# Designing a minibinder against a DUF302 domain-containing protein

Target sequence: MDPFFIRDTPKSFEETSSALQEAVVDQDFGVLAVHDLGNTLRSKGLPFPEQCRIFEVCNPQQAAAVLSTTMALSLALPCRISVYTEAGQTRLGMIRPEAMLAGRSADPALKEVARAVESSTTAIIEAAAA

Starting binder sequence: SRERYERFLRAVDELIDLLRRLFRERGNTEQLEEVEKAARRYRNGDREDIEAAFDGLLFIAMGELDFTDEEKQQAKAIYRRGIRAL

This is the structural model for those sequences.
Amino acid sequence: MDPFFIRDTPKSFEETSSALQEAVVDQDFGVLAVHDLGNTLRSKGLPFPEQCRIFEVCNPQQAAAVLSTTMALSLALPCRISVYTEAGQTRLGMIRPEAMLAGRSADPALKEVARAVESSTTAIIEAAAA
Amino acid sequence: SRERYERFLRAVDELIDLLRRLFRERGNTEQLEEVEKAARRYRNGDREDIEAAFDGLLFIAMGELDFTDEEKQQAKAIYRRGIRAL
């Protein structure tokens, strides 16, 4: 299984970023941080022509449930969704929450939470891409 | 546009005012301080700081167990209006 979940979108980079922020709220997630990595690299004088913006997103109740199971999962939180351009195409995606847990735990409660988080983050990405 | 950005700033003000009211009513001085921290970032910051403050204000509202569903929906509606203006 591909650990990346990626969608192409016909929207511009900025339109996709706005749609993503709305989709996050629609799924009862919030935005913890936004990193405009493309601008940061260019501000350092590096030749970096693409746009890249990384959104750290979180549902507080789901995060509390995950961390109540094991604090080691703080290493995988919060969920990160990137919006970026590549060869004239706007895309957005993430590493699948289930892929982050692959081979790390047989605990069925953790697998169920990861599946629920992935269902939400998949819906967020698909809504933003539409 | 300048008009769209002004609409965004009004949404930031609305969310601050909403959260101030809700936390004052509850006597929640700890969360009220977090709202005031975001408000200072809004007043003193550049555009990126203001957008980050707006995101933080919504996250405060979404994490609050004492807010009703209606109060959370009010915060979300303000946030959507602000994002749509950008």
């Amino acid at each position: 299984m591909d650990p990346f979940f990626i969608r192409d979108t016909p929207k511009s980079f900025e339109e996709t970023s706005s749609a993503l922020q709305e989709a996050v709220v629609d799924q009862d997630f919030g935005v913890l941080a936004v990193h405009d990595l493309g601008n940061t690299l260019r501000s350092k004088g590096l030749p970096f022509p693409e746009q890249c913006r990384i959104f750290e997103v979180c549902n507080p109740q789901q995060a509390a449930a995950v961390l109540s199971t094991t604090m080691a999962l703080s290493l995988a939180l919060p969920c990160r969704i990137s919006v970026y351009t590549e060869a004239g195409q706007t895309r957005l995606g993430m590493i699948r929450p289930e892929a982050m847990l692959a081979g790390r735990s047989a605990d069925p409660a953790l697998k169920e939470v990861a599946r629920a988080v992935e269902s939400s983050t998949t819906a967020i990405i698909e809504a933003a891409a539409a | 546009s300048r008009e769209r950005y002004e609409r965004f700033l009004r949404a930031v003000d609305e969310l601050i005012d909403l959260l101030r009211r809700l936390f004052r009513e509850r006597g929640n001085t700890e969360q009220l301080e977090e709202v005031e921290k975001a408000a200072r970032r809004y007043r003193n910051g550049d555009r990126e700081d203001i957008e980050a403050a707006f995101d933080g204000l919504l996250f405060i509202a979404m994490g609050e167990l004492d807010f009703t569903d209606e109060e959370k929906q009010q915060a979300k509606a303000i946030y959507r209006r602000g994002i749509r203006a950008l």

Every structure here, and the effect of every swap, is a computer prediction rather than a measurement.

## Trial 1

What happens when the starting binder takes D55N in helix 3 and K72Y in helix 4?

Result: The design ranks better and becomes the running best. N55 rests against target V31 as the aspartate did. K72 only grazed target Q61, whereas Y72 hydrogen-bonds to target D28, and binder M62 gains contact with target F29 and G30. Shedding a negative charge may suit this acidic surface, but neither swap can be credited alone.

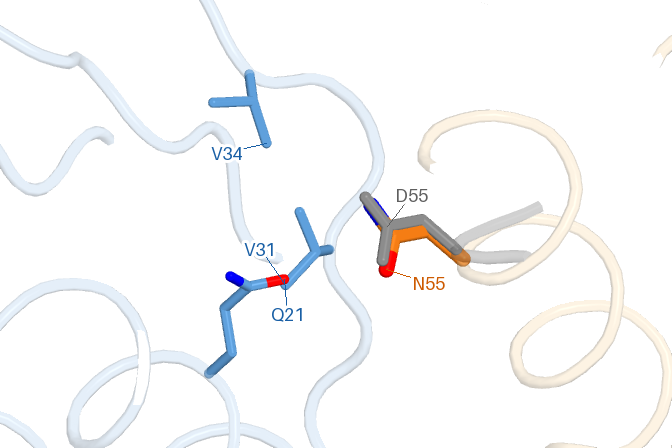
D55N, with the old side chain in gray, the new one in orange, and target Q21, V31 and V34 in blue. Only one of the repeated predictions is pictured each time, with dashes for its possible hydrogen bonds; some don't hold up in repeat predictions, and the text doesn't count them.

## Trial 2

How does the binder respond to R43A in helix 2?

Result: The swap is predicted to be tolerated, ranking about the same, and the running best keeps R43. Neither side chain stays in contact with the target, which probably explains the indifference.

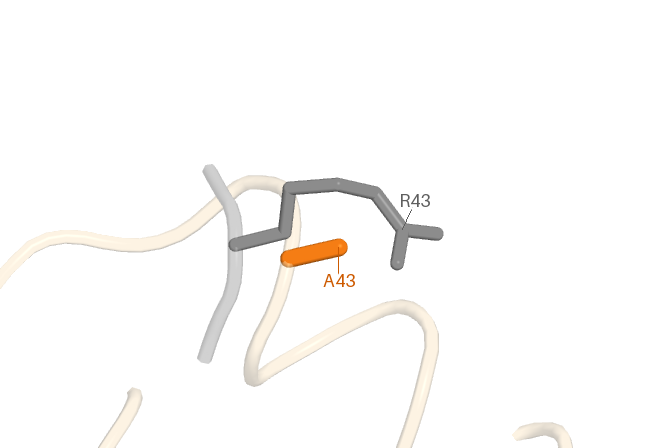
R43A, with no target residue near enough to draw.

## Trial 3

What comes of trading one positive residue for another, with R80K in helix 4?

Result: Predicted affinity increases, and K80 joins the running best. Both side chains lie against target V25 and form a salt bridge with target D26. Lysine's compact charged tip may fit more easily than arginine's broad one, but the contacts do not explain the gain.

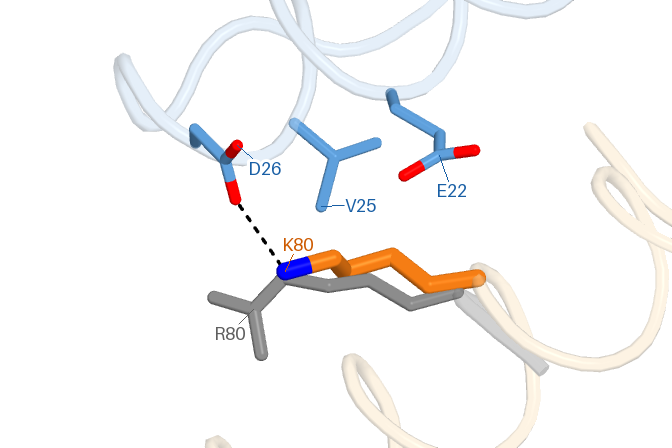
R80K beside target E22, V25 and D26.

## Trial 4

What would you expect from L58R and F59G, neighbours in helix 3?

Result: The pair ranks far worse and is dropped. In the running best, L58 meets target V25, and F59 covers target L32, C58 and P60. The variant cannot be placed reliably on the target. A charge beside a nonpolar patch and a helix-loosening glycine are both plausible causes.

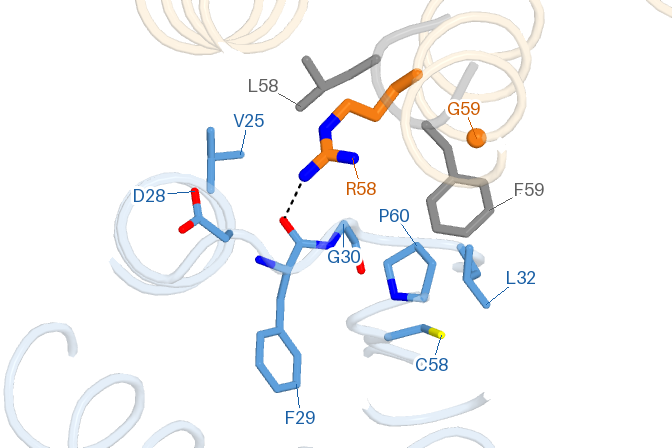
F59G and L58R with target V25, D28, F29, G30, L32, C58 and P60.

## Trial 5

How does L18Y in helix 1 fare alongside G56A and L58A in helix 3?

Result: Together they are predicted to be advantageous, and all three enter the running best. Binder positions 18 and 56 have no lasting target contact before or after, and A58 only brushes target V25, where leucine sat snugly.

Binder M62 now reaches V25 while leaving target G30 and P60. Binder F59 picks up G30, the backbone of binder G63 hydrogen-bonds to target Q61, and binder Y72 loses its bond to target D28. Less bulk at 58 may let the helix settle differently, and A56 may stiffen it, though the contributions cannot be separated.

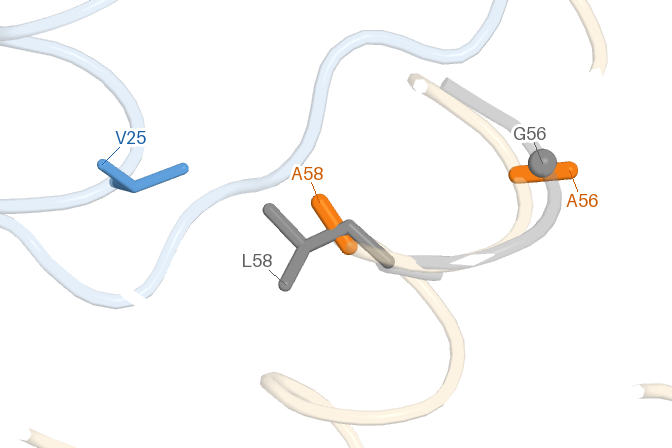
L58A and G56A with target V25.

## Trial 6

Where do L65P in the loop and K80R in helix 4 take the design?

Result: They are predicted to weaken binding, so neither stays. Proline loses the leucine's contact with target Q61, and the bond from binder G63 to Q61 disappears too. R80 keeps the salt bridge to target D26 but no longer leans on target E22 and V25. Proline may distort the loop, and arginine already ranked below lysine in trial 3.

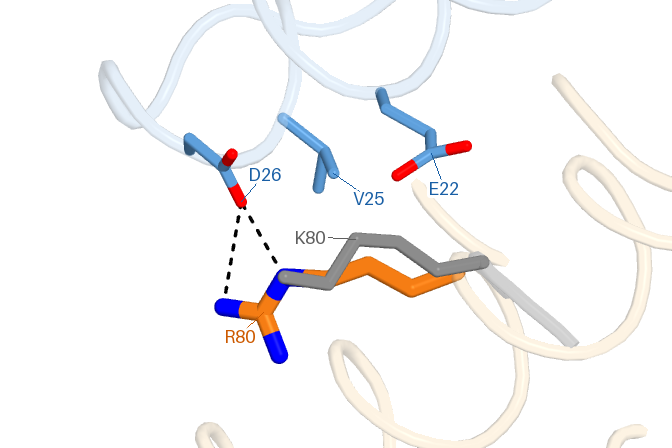
K80R near target E22, V25 and D26.

## Trial 7

What follows from N55E and F59E in helix 3, plus Y79V in helix 4?

Result: Predicted affinity decreases sharply, and the running best stands. E55 loses the asparagine's contact with target V31. E59 retains only target L32 from the phenylalanine's patch, and V79 keeps target V25 but misses Q21. New hydrogen bonds form from binder Y72 and K76, yet evidently do not compensate. Adding negative charges near an acidic target and shortening the side chain at 79 could both be costly.

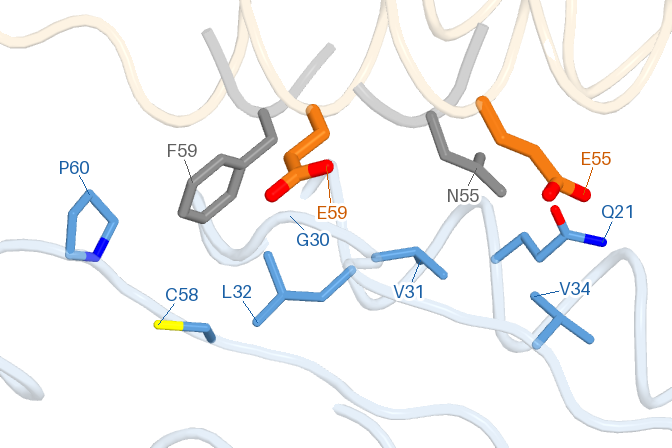
F59E and N55E with target Q21, G30, V31, L32, V34, C58 and P60.

## Trial 8

What if F59A in helix 3 is paired with Y72K in helix 4?

Result: The design ranks far better and takes over as the running best. A59 touches only target G30, giving up L32, C58 and P60. Y72 had no persistent contact by this stage, and K72 just skims target D28.

The contacts do not account for so large a gain. Perhaps the ring crowded the interface, or the restored positive charge suits the target's acids.

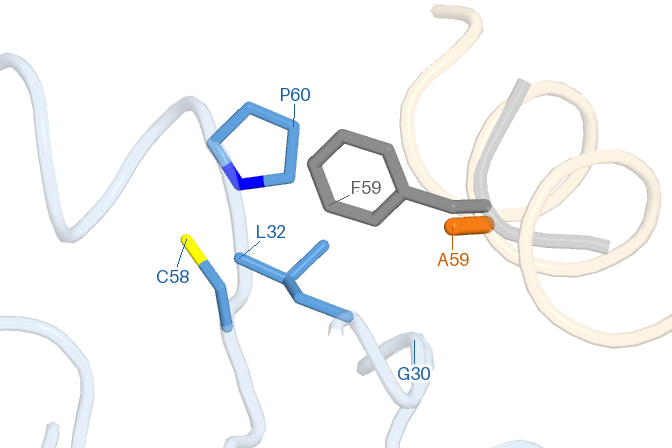
F59A facing target G30, L32, C58 and P60.

## Trial 9

What does an aromatic ring do in helix 3, introduced by M62Y?

Result: This swap is predicted to be very damaging, and M62 is retained. Methionine nestles among target V25, D28 and F29. Tyrosine keeps F29 and reaches target P60, but loses the other two, and binder G63 no longer bonds to target Q61. With only one swap made, the likely lesson is that a slim, flexible chain fits where a rigid ring does not.

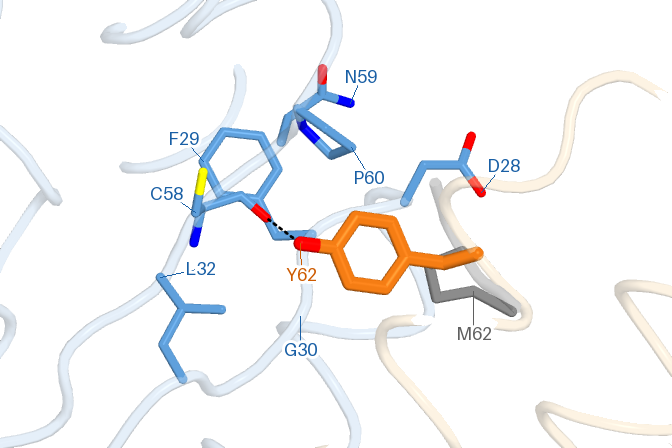
M62Y with target D28, F29, G30, L32, C58, N59 and P60.

## Trial 10

How do K76Y and Y79Q, both in helix 4, compare with the running best?

Result: They rank far worse and are set aside. K76 forms a salt bridge with target D28, lies along target V25 and hydrogen-bonds to its backbone. Y79 hydrogen-bonds to target Q21 and rests on both Q21 and V25. No dependable arrangement emerges for the variant, plausibly because both replaced residues supplied polar and nonpolar contacts at once.

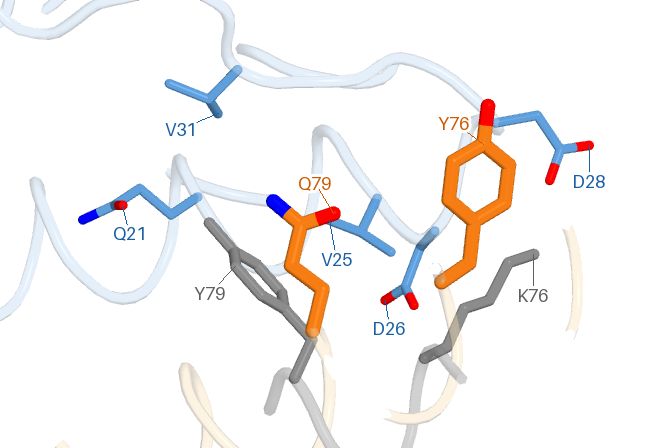
Y79Q and K76Y with target Q21, V25, D26, D28 and V31.

## Trial 11

What is the effect of removing a single methyl group from helix 3, with A58G?

Result: Predicted affinity decreases, so A58 remains. Alanine's faint contact with target V25 is gone with glycine. That touch may matter, but glycine also favors a helix much less than alanine does, so the cost may lie in the binder's own stability.

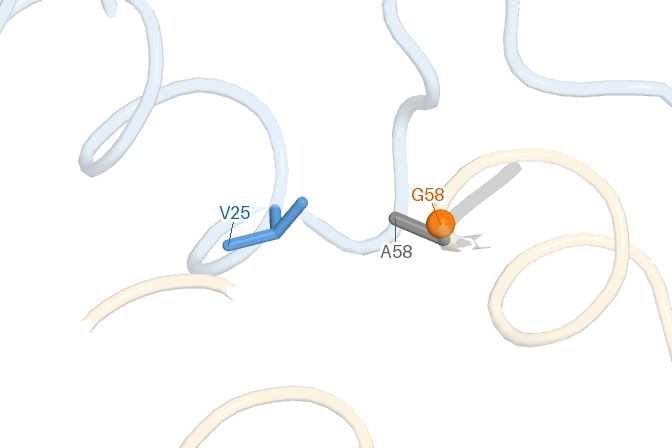
A58G opposite target V25.

## Trial 12

What happens on restoring two starting residues, through N55D in helix 3 and K80R in helix 4?

Result: The combination ranks worse and is not adopted. Position 55 still meets target V31, and position 80 still touches target E22 and pairs with D26. Binder K76 even gains contacts with D26, so the contacts leave the decline unexplained. It does agree with trials 1 and 3, where the opposite swaps appeared in better-ranked designs.

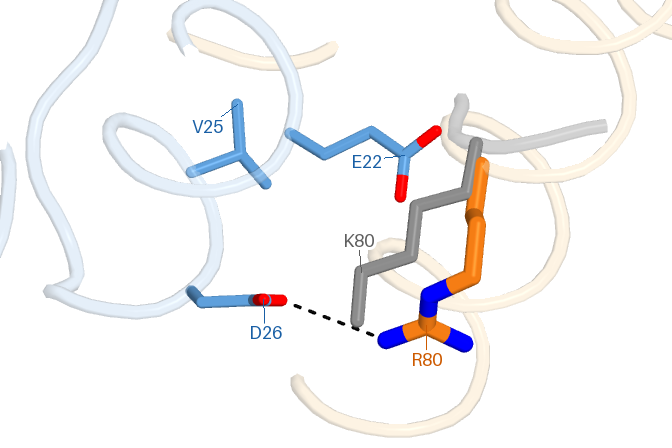
K80R alongside target E22, V25 and D26.

## Trial 13

How would you rank A58S and M62R in helix 3, combined with Y79F in helix 4?

Result: The set is predicted to weaken binding greatly, and the running best is unchanged. The variant has no trustworthy placement, so we can reason only from the old contacts. Serine and arginine bring polarity to positions that faced target V25, while phenylalanine lacks the hydroxyl that probably supplies the hydrogen bond to target Q21. Any of these could contribute.

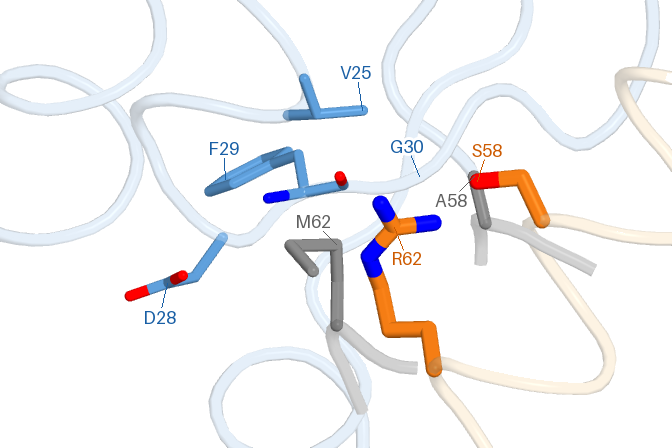
M62R and A58S with target V25, D28, F29 and G30.

## Trial 14

What do two small polar residues bring, with L65N in the loop and Y79S in helix 4?

Result: The design ranks far worse, and both swaps are discarded. N65 loses the leucine's contact with target Q61, and S79 reaches neither target Q21 nor V25. Binder M62 also leaves V25. Binder K72 gains a salt bridge to target D28 and binder I83 meets target E22, but these apparently cannot replace the surface that the larger side chains covered.

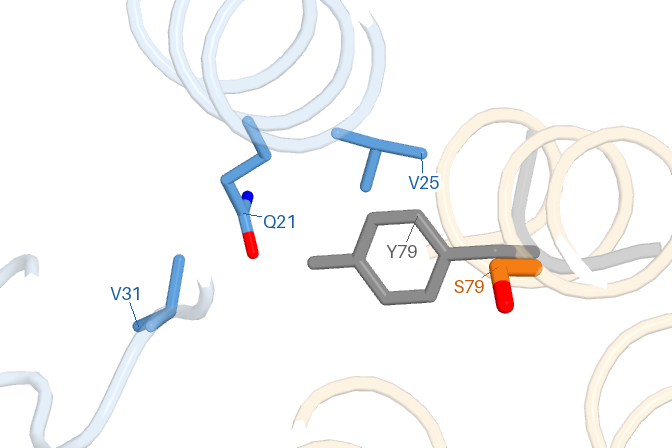
Y79S with target Q21, V25 and V31.

## Trial 15

What about K72G and R84E, toward opposite ends of helix 4?

Result: Predicted affinity falls steeply, and neither is carried forward. K72 only grazed target D28, but R84 lay against target E22 and formed a salt bridge with it. The variant's position on the target is uncertain. E84 would be expected to repel E22, although glycine may also loosen the helix, and both swaps remove positive charge.

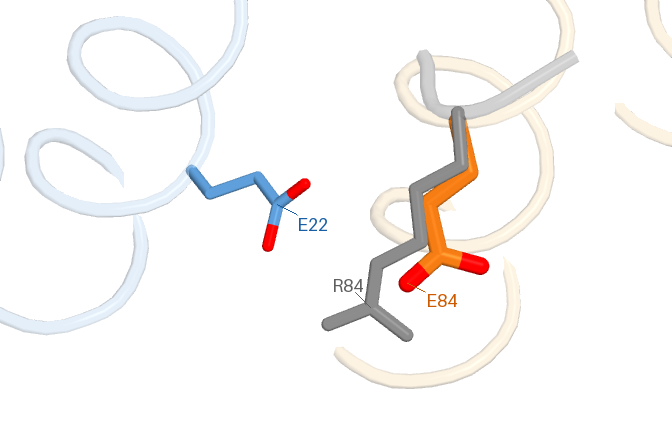
R84E and target E22, with the variant overlaid on the earlier design's pose.

## Trial 16

How does the design fare with N55D and A59L in helix 3 and K80L in helix 4?

Result: These swaps are predicted to be strongly damaging, and the running best holds. D55 stays on target V31, and L59 adds target L32 and P60 to alanine's contact with G30. L80 still touches target E22 but cannot form the salt bridge to D26. Binder Y79 fits less closely against target Q21, and binder I83 leaves target S18. Poorer charge matching and renewed bulk at 59 are both possible causes.

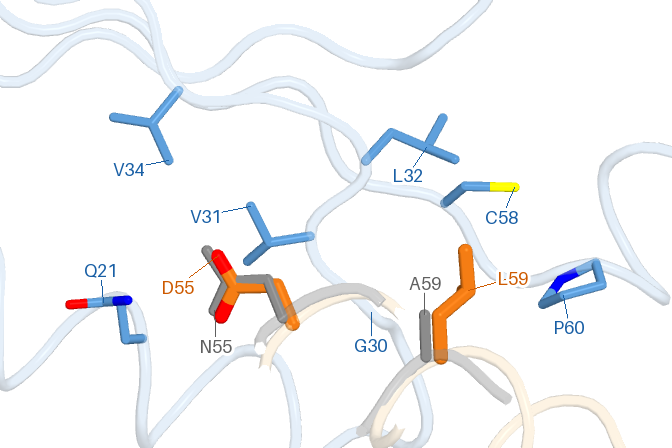
A59L and N55D with target Q21, G30, V31, L32, V34, C58 and P60.

## What does this target want from a binder?

The best design overall comes from trial 8. It ranks far better than the start, has a confidently predicted interface, and carries L18Y, D55N, G56A, L58A, F59A and R80K.

Final binder sequence: SRERYERFLRAVDELIDYLRRLFRERGNTEQLEEVEKAARRYRNGDREDIEAAFNALAAIAMGELDFTDEEKQQAKAIYKRGIRAL

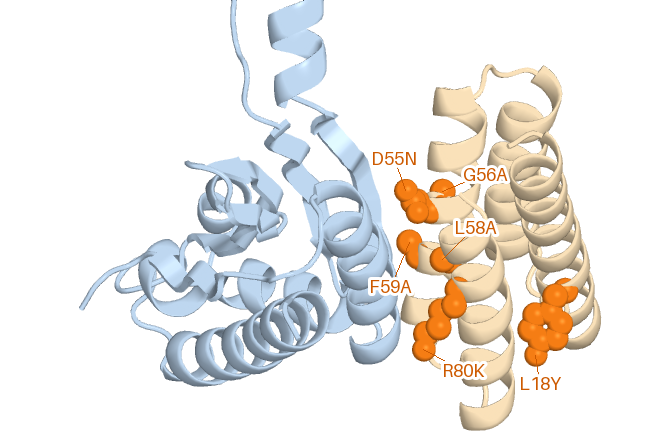
The final complex, with the target in pale blue, the binder in pale orange, and side chains that differ from the start as orange spheres.

The predictions favor a binder whose helix 4 answers the target's acids with positive charges: K76 for target D28, K80 for target D26 and R84 for target E22, with lysine preferred to arginine at 80. Beside them, Y79 offers a ring to target V25 and a hydrogen bond to target Q21, while I83 covers target S18 and Q21. Every design lacking Y79 ranks far worse, though always with other swaps present.

In helix 3, they favor flexible, nonpolar M62 against target V25, D28 and F29, and alanine over glycine at 58. Small A59 at target G30 and neutral N55 at target V31 also appear suitable, on the evidence of combined swaps. The binder's G63 backbone and nonpolar L65 hold target Q61.

The predictions argue against tyrosine at 62 and, less directly, against added acids at the interface, glycine in the contacting helices, arginine at 58 or 62, and proline in the loop. They also do not simply reward touching more of the target: the best design has alanines where the start had leucine and phenylalanine.